Q: The target is a thioesterase domain-containing protein from Corynebacterium.

Target sequence: MEMDFSKLMELRDRQLTDDELAYLNAHHVEFDSFIGLHFTAFGPEKITATVEADPRHHQPAGQVNGGVFCAIGESMGSYAGYAAAGAPVVGMNNNTDLIRSVTSGTIEAEASPVHLGRRTQIWRIEMKQGGKIVAITTLRTMVMA

Starting binder sequence: MDIDDLSAVELLILAMKIGSNPEIMAEMLEEALKDDDDDFDEEIRAFAERRLRQIKQYIKNRR

Folding the sequences together gives this model.
Amino acid sequence: MEMDFSKLMELRDRQLTDDELAYLNAHHVEFDSFIGLHFTAFGPEKITATVEADPRHHQPAGQVNGGVFCAIGESMGSYAGYAAAGAPVVGMNNNTDLIRSVTSGTIEAEASPVHLGRRTQIWRIEMKQGGKIVAITTLRTMVMA
Amino acid sequence: MDIDDLSAVELLILAMKIGSNPEIMAEMLEEALKDDDDDFDEEIRAFAERRLRQIKQYIKNRR
């Protein structure tokens, strides 16, 4: 396959405009749409998103299922990874620490790079509610180019 | 769809959606495994080889 992903490199140099964010949020993959992932900033200066907790996220006891935080971290880290690499990436490891339970309301997530190498990346995604950390993902990816 | 006309954000979304295509992933992994630089150490190579093996088996079982 001779698909050229080099245009992704533009995303290393600037924040997405409001129109581009709207496009990203309207067209990201079905799984991200199902969990309600909503990017609020995307670019080299800031990568942030929200998820509004609701019953579809809940485990039987009424708290957000811990796996939802893993999914938020995986998705944010993957989009960030593609943009930073200017190439596809594949997840190698997702470690998610569950720190505080969430029942309802806004989960605020921020992704930041820990390591951006030629072949590997490490992303940290901090997830908060009301300013308090509820989960932390460390995502390791391999760059496929 | 004409890939040359895609904006960077459109390409990002397309890349994420087609990144699940097993034939494309296998080709990309095969090409990555030819790499001999410092960042492609034994652990990363083992991961890439394992993932390629899994994808090839999936493709084989589908046919």

A: All structures and binding effects here are computed estimates, and none has been tested by experiment.

Q: How does the design with K17E, in the binder's first helix, bind compared with the starting one?

A: It is predicted to bind about as well. K17 hydrogen-bonds to the backbone of target H27 and rests against V29, while glutamate finds no lasting partner. Those contacts therefore seem to contribute little. The starting design remains the template, the best so far, on which the next substitution is made.

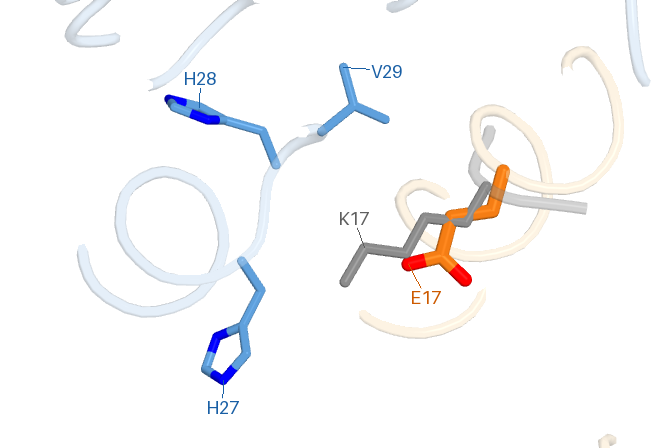
K17E is shown near target H27, H28 and V29, with the old side chain gray, the new one orange and target residues blue. Throughout, dashed lines are the polar contacts of just the one model drawn; a bond that most other predictions lack is treated as absent in the text.

Q: Would M16R, one position earlier, be expected to raise or lower binding?

A: Raise it, most likely. Methionine lies against target S78, Y79 and Y82. Arginine gives up S78 but keeps the tyrosines, reaches V29, and adds a salt bridge to D32 and a hydrogen bond to S75. Its long stem can pack like methionine while its tip satisfies polar groups, which probably explains the gain. Binder L14 and I18 also pick up target F5. M16R joins the template.

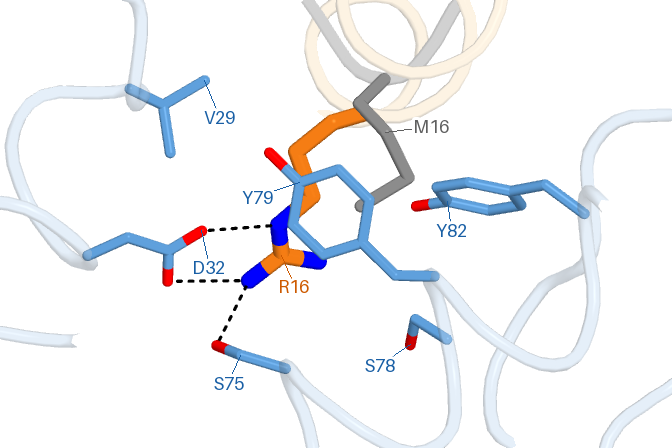
M16R is shown with target V29, D32, S75, S78, Y79 and Y82.

Q: Does the design with M28E, in the second helix, retain less predicted affinity than the template?

A: Yes, it is predicted to retain less. M28 sits against target P88 and M144, and glutamate keeps only M144. A charged group is probably a poor fit for this nonpolar patch, so methionine stays.

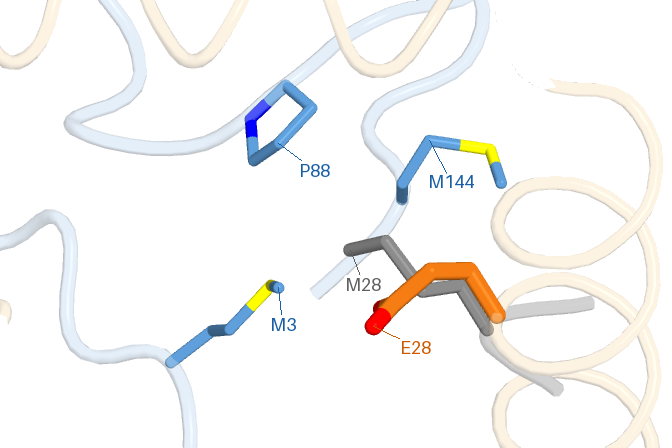
M28E is shown with target M3, P88 and M144.

Q: How does I13V, in the first helix, compare with the template?

A: Its modeled binding is about the same. Valine is one carbon smaller, yet still meets target Y23, L24 and H27. Either branched, nonpolar side chain appears to cover this surface, and the template keeps isoleucine.

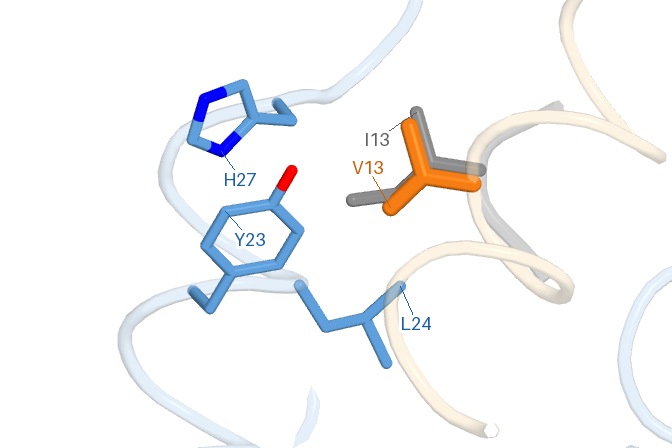
I13V is shown with target Y23, L24 and H27.

Q: Is R51L, in the third helix, predicted to raise or lower binding?

A: Neither; it is expected to leave binding much as it is. Arginine's hydrogen bond to the backbone of target G91 gives way to leucine packing against V90, which binder M25 stops touching. The changes may cancel, or each may matter little. R51 stays.

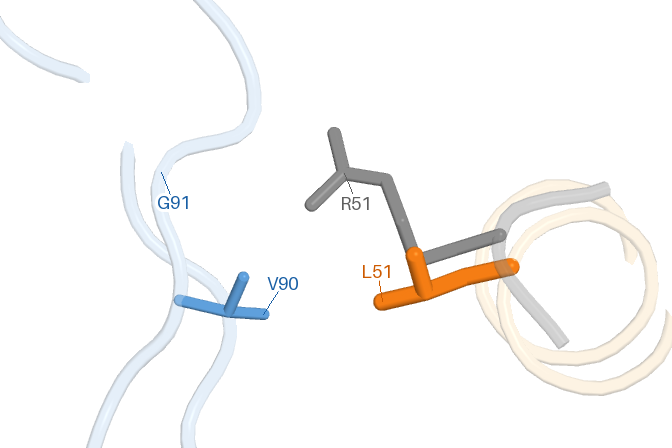
R51L is shown with target V90 and G91.

Q: Does A15H, in the first helix, leave the design with less computed affinity?

A: Yes, according to the prediction. Alanine nestles among target F5, Y82 and P88. Histidine also reaches L8 and A87, but binder L6 loses its backbone hydrogen bond to target K7, and binder I13 loses target H27. A bulkier, more polar side chain probably crowds this spot and shifts the helix. The template keeps alanine.

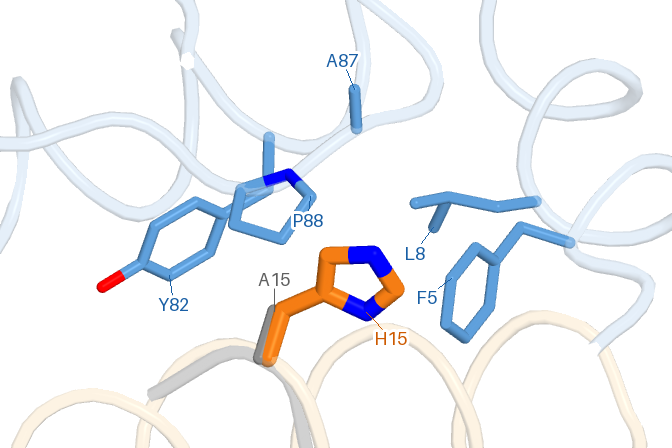
A15H is shown with target F5, L8, Y82, A87 and P88.

Q: How does the design with F47W, in the third helix, bind?

A: It is expected to bind much as the template does. Like phenylalanine, tryptophan spans V90, M92 and M142 on the target's strands. Binder L29 takes over from I44 in touching M142, and R51 loses its hydrogen bond. The larger ring seems to fit without adding anything, so F47 stays.

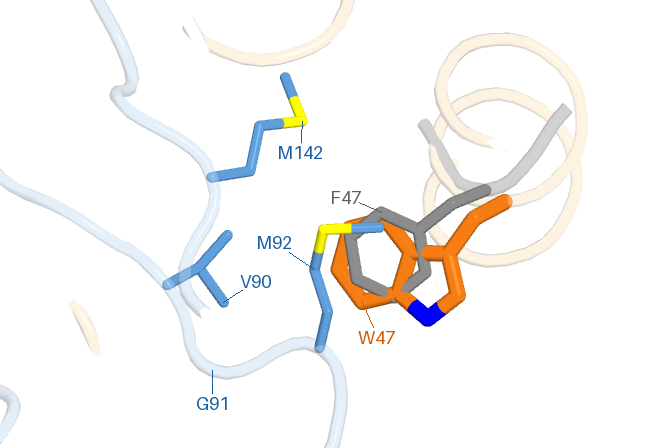
F47W is shown with target V90, G91, M92 and M142.

Q: Would L14Y, in the first helix, be expected to strengthen or weaken binding?

A: Probably neither. Leucine touches target F5, and tyrosine extends to M3 as well. These residues lie in a loop at the start of the target chain, where extra contact may be worth little. The template is unchanged.

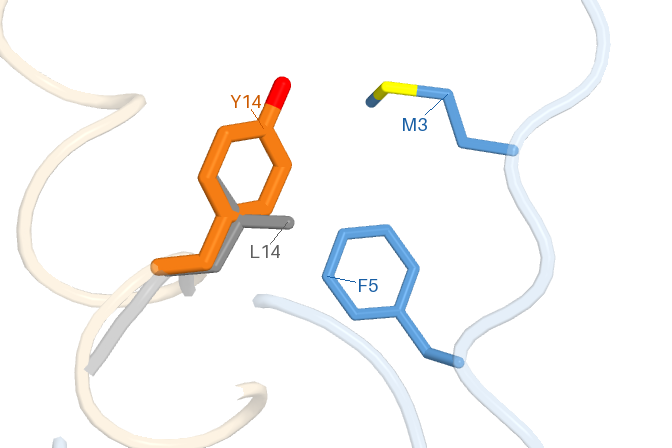
L14Y is shown with target M3 and F5.

Q: Is R16Y predicted to retain less affinity than the template?

A: Yes, the computed affinity is lower. Tyrosine still lies against target V29, Y79 and Y82, but the salt bridge to D32 and the hydrogen bond to S75 disappear. Packing alone seems insufficient here, and the rigid ring may be unable to aim its hydroxyl at either partner. Arginine stays.

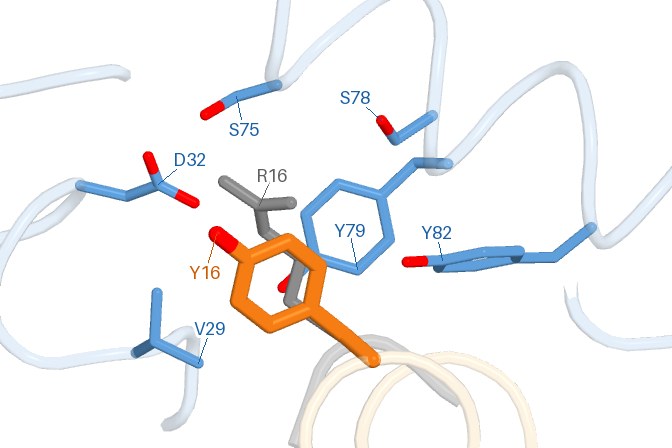
R16Y is shown with target V29, D32, S75, S78, Y79 and Y82.

Q: And how does R16H bind?

A: About as well as the template, in the model. Histidine packs against target V29, S75, Y79 and Y82, and hydrogen-bonds to D32 and Y82. Arginine and histidine both engage D32, while methionine and tyrosine do not. This suggests that a polar link to D32 matters, even without a salt bridge. The template keeps R16.

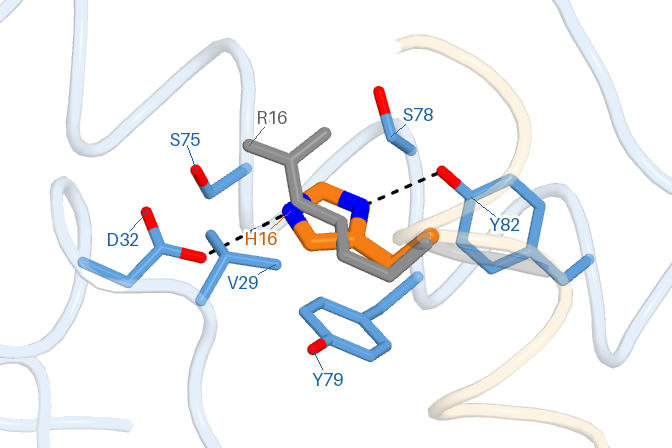
R16H is shown with target V29, D32, S75, S78, Y79 and Y82.

Q: Is F47L expected to raise or lower binding?

A: Lower it, most likely. Leucine holds on to target M92 but loses V90 and M142, and binder M25 comes away from M144. New contacts elsewhere, including a hydrogen bond from binder D39 to target T120, evidently do not compensate. Leucine appears too small to cover what an aromatic ring covers, so F47 stays.

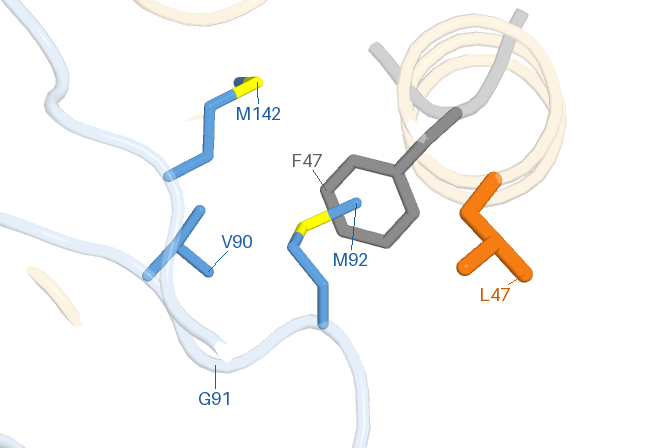
F47L is shown with target V90, G91, M92 and M142.

Q: Does the A15W design have less modeled affinity than the template?

A: Yes, it is predicted to have less. Tryptophan keeps target F5, Y82 and P88 and adds M3, but binder L14 and I18 both lose F5. As with histidine, a large side chain gains contacts while its neighbors lose theirs, which points to a shortage of room. A15 is kept.

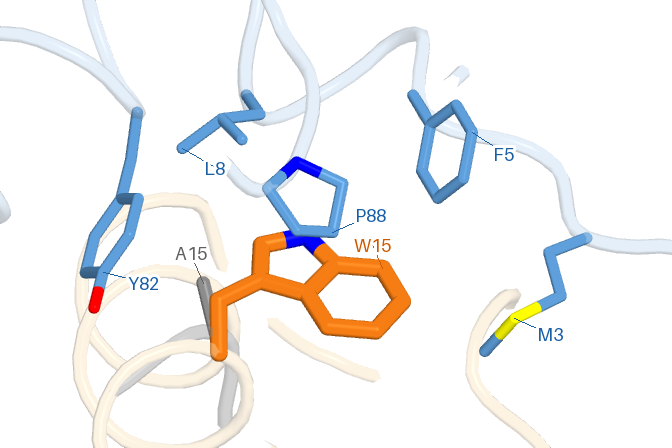
A15W is shown with target M3, F5, L8, Y82 and P88.

Q: How does F47I compare with the template?

A: Its predicted binding is weaker. Isoleucine, like leucine, reaches only target M92, and binder M25 again loses M144. Binder D39 gains hydrogen bonds to the backbone of target R118 and R119, without making up the difference. Being nonpolar is apparently not enough at position 47, and phenylalanine stays.

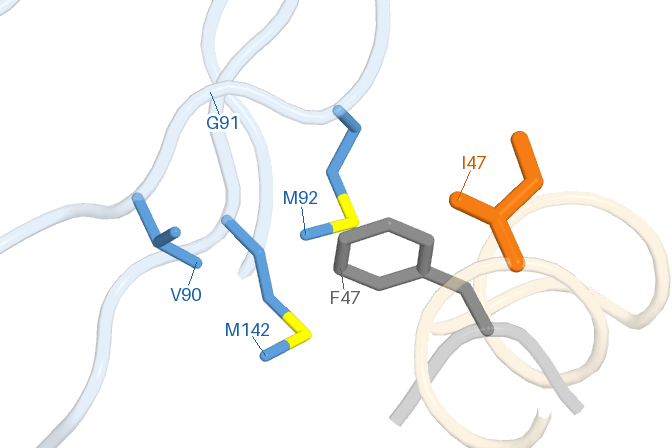
F47I is shown with target V90, G91, M92 and M142.

Q: Would R51Q move predicted binding up or down?

A: Most likely it would stay about level. Glutamine lacks the hydrogen bond to target G91 and only grazes V90. Together with the leucine result, this suggests that position 51 contributes little. The template is unchanged.

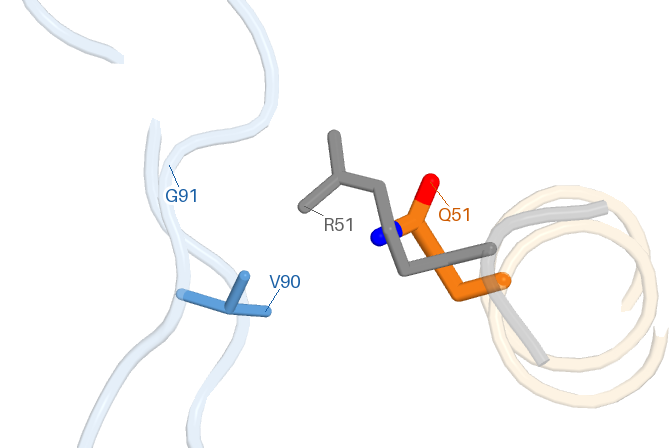
R51Q is shown with target V90 and G91.

Q: Does D37E, in the loop between the second and third helices, cost any predicted affinity?

A: No, the expected affinity is about the same. Aspartate lies against target R118 and forms a salt bridge with it, whereas the longer glutamate makes no persistent contact. Salt bridges between loops often add little because water competes for the charges, and that may apply here. D37 stays.

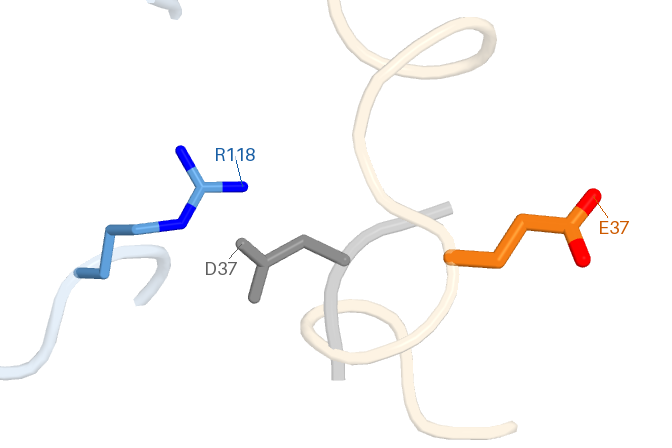
D37E is shown with target R118.

Q: How does the design with A32V, in the second helix, bind?

A: It is predicted to bind more tightly than the template. Alanine only brushes target R119 and M142, while valine packs against M144, which binder M25, M28 and L29 also touch. Filling out this nonpolar cluster is the likely benefit, and it comes despite R51 losing its hydrogen bond to target G91. A32V joins M16R in the template.

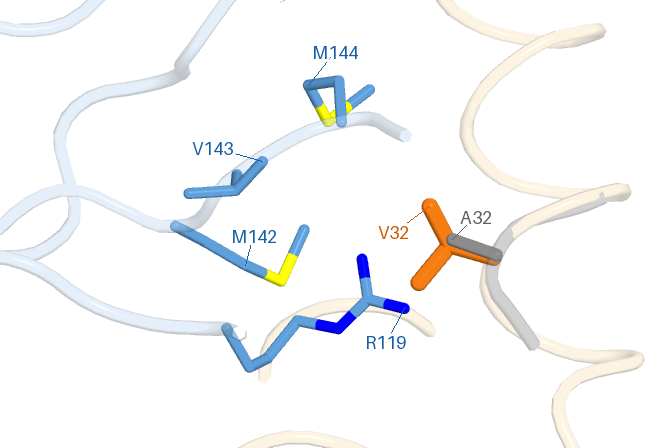
A32V is shown with target R119, M142, V143 and M144.

Q: With V32 in place, would M28E be expected to raise or lower binding?

A: Lower it, most likely. Methionine packs against target P88 and M144, while glutamate loses P88 and only skims M1 and M144. The patch appears to prefer a nonpolar partner with either residue at binder position 32, so M28 stays.

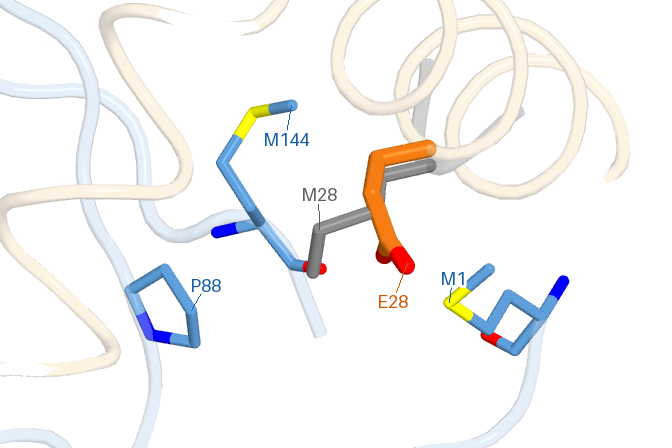
M28E is shown with target M1, P88 and M144.

Q: Which design is best overall?

A: The one with M16R+A32V. It is predicted to bind far better than the starting design, and its interface is modeled with confidence.

Final binder sequence: MDIDDLSAVELLILARKIGSNPEIMAEMLEEVLKDDDDDFDEEIRAFAERRLRQIKQYIKNRR

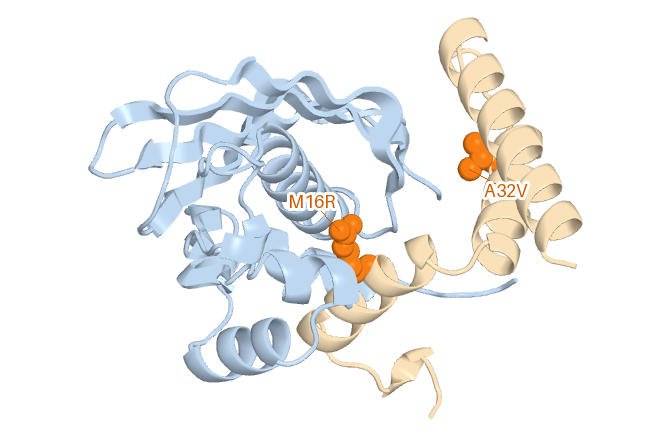
The whole final complex is shown with the target pale blue, the binder pale orange and the side chains that differ from the start as orange spheres.

Q: What does this target want from a binder?

A: The predictions favor broad nonpolar packing with a well-placed polar anchor. In the binder's first helix, position 16 is best served by arginine or histidine, which pack beside target Y79 and Y82 while bonding to D32. Position 15 favors a small alanine against target F5, Y82 and P88, and position 13 accepts isoleucine or valine. Binder L11 and L12 also pack extensively in the models, though no substitution probes them.

In the second helix, the predictions favor methionine at 28 and valine at 32, gathered around target M144. In the third, they favor phenylalanine or tryptophan at 47, spanning target V90, M92 and M142.

They argue against bulky rings at 15, methionine or tyrosine at 16, glutamate at 28, and leucine or isoleucine at 47. The substitutions at 14, 17, 37 and 51 make little predicted difference, even where a hydrogen bond or salt bridge is lost.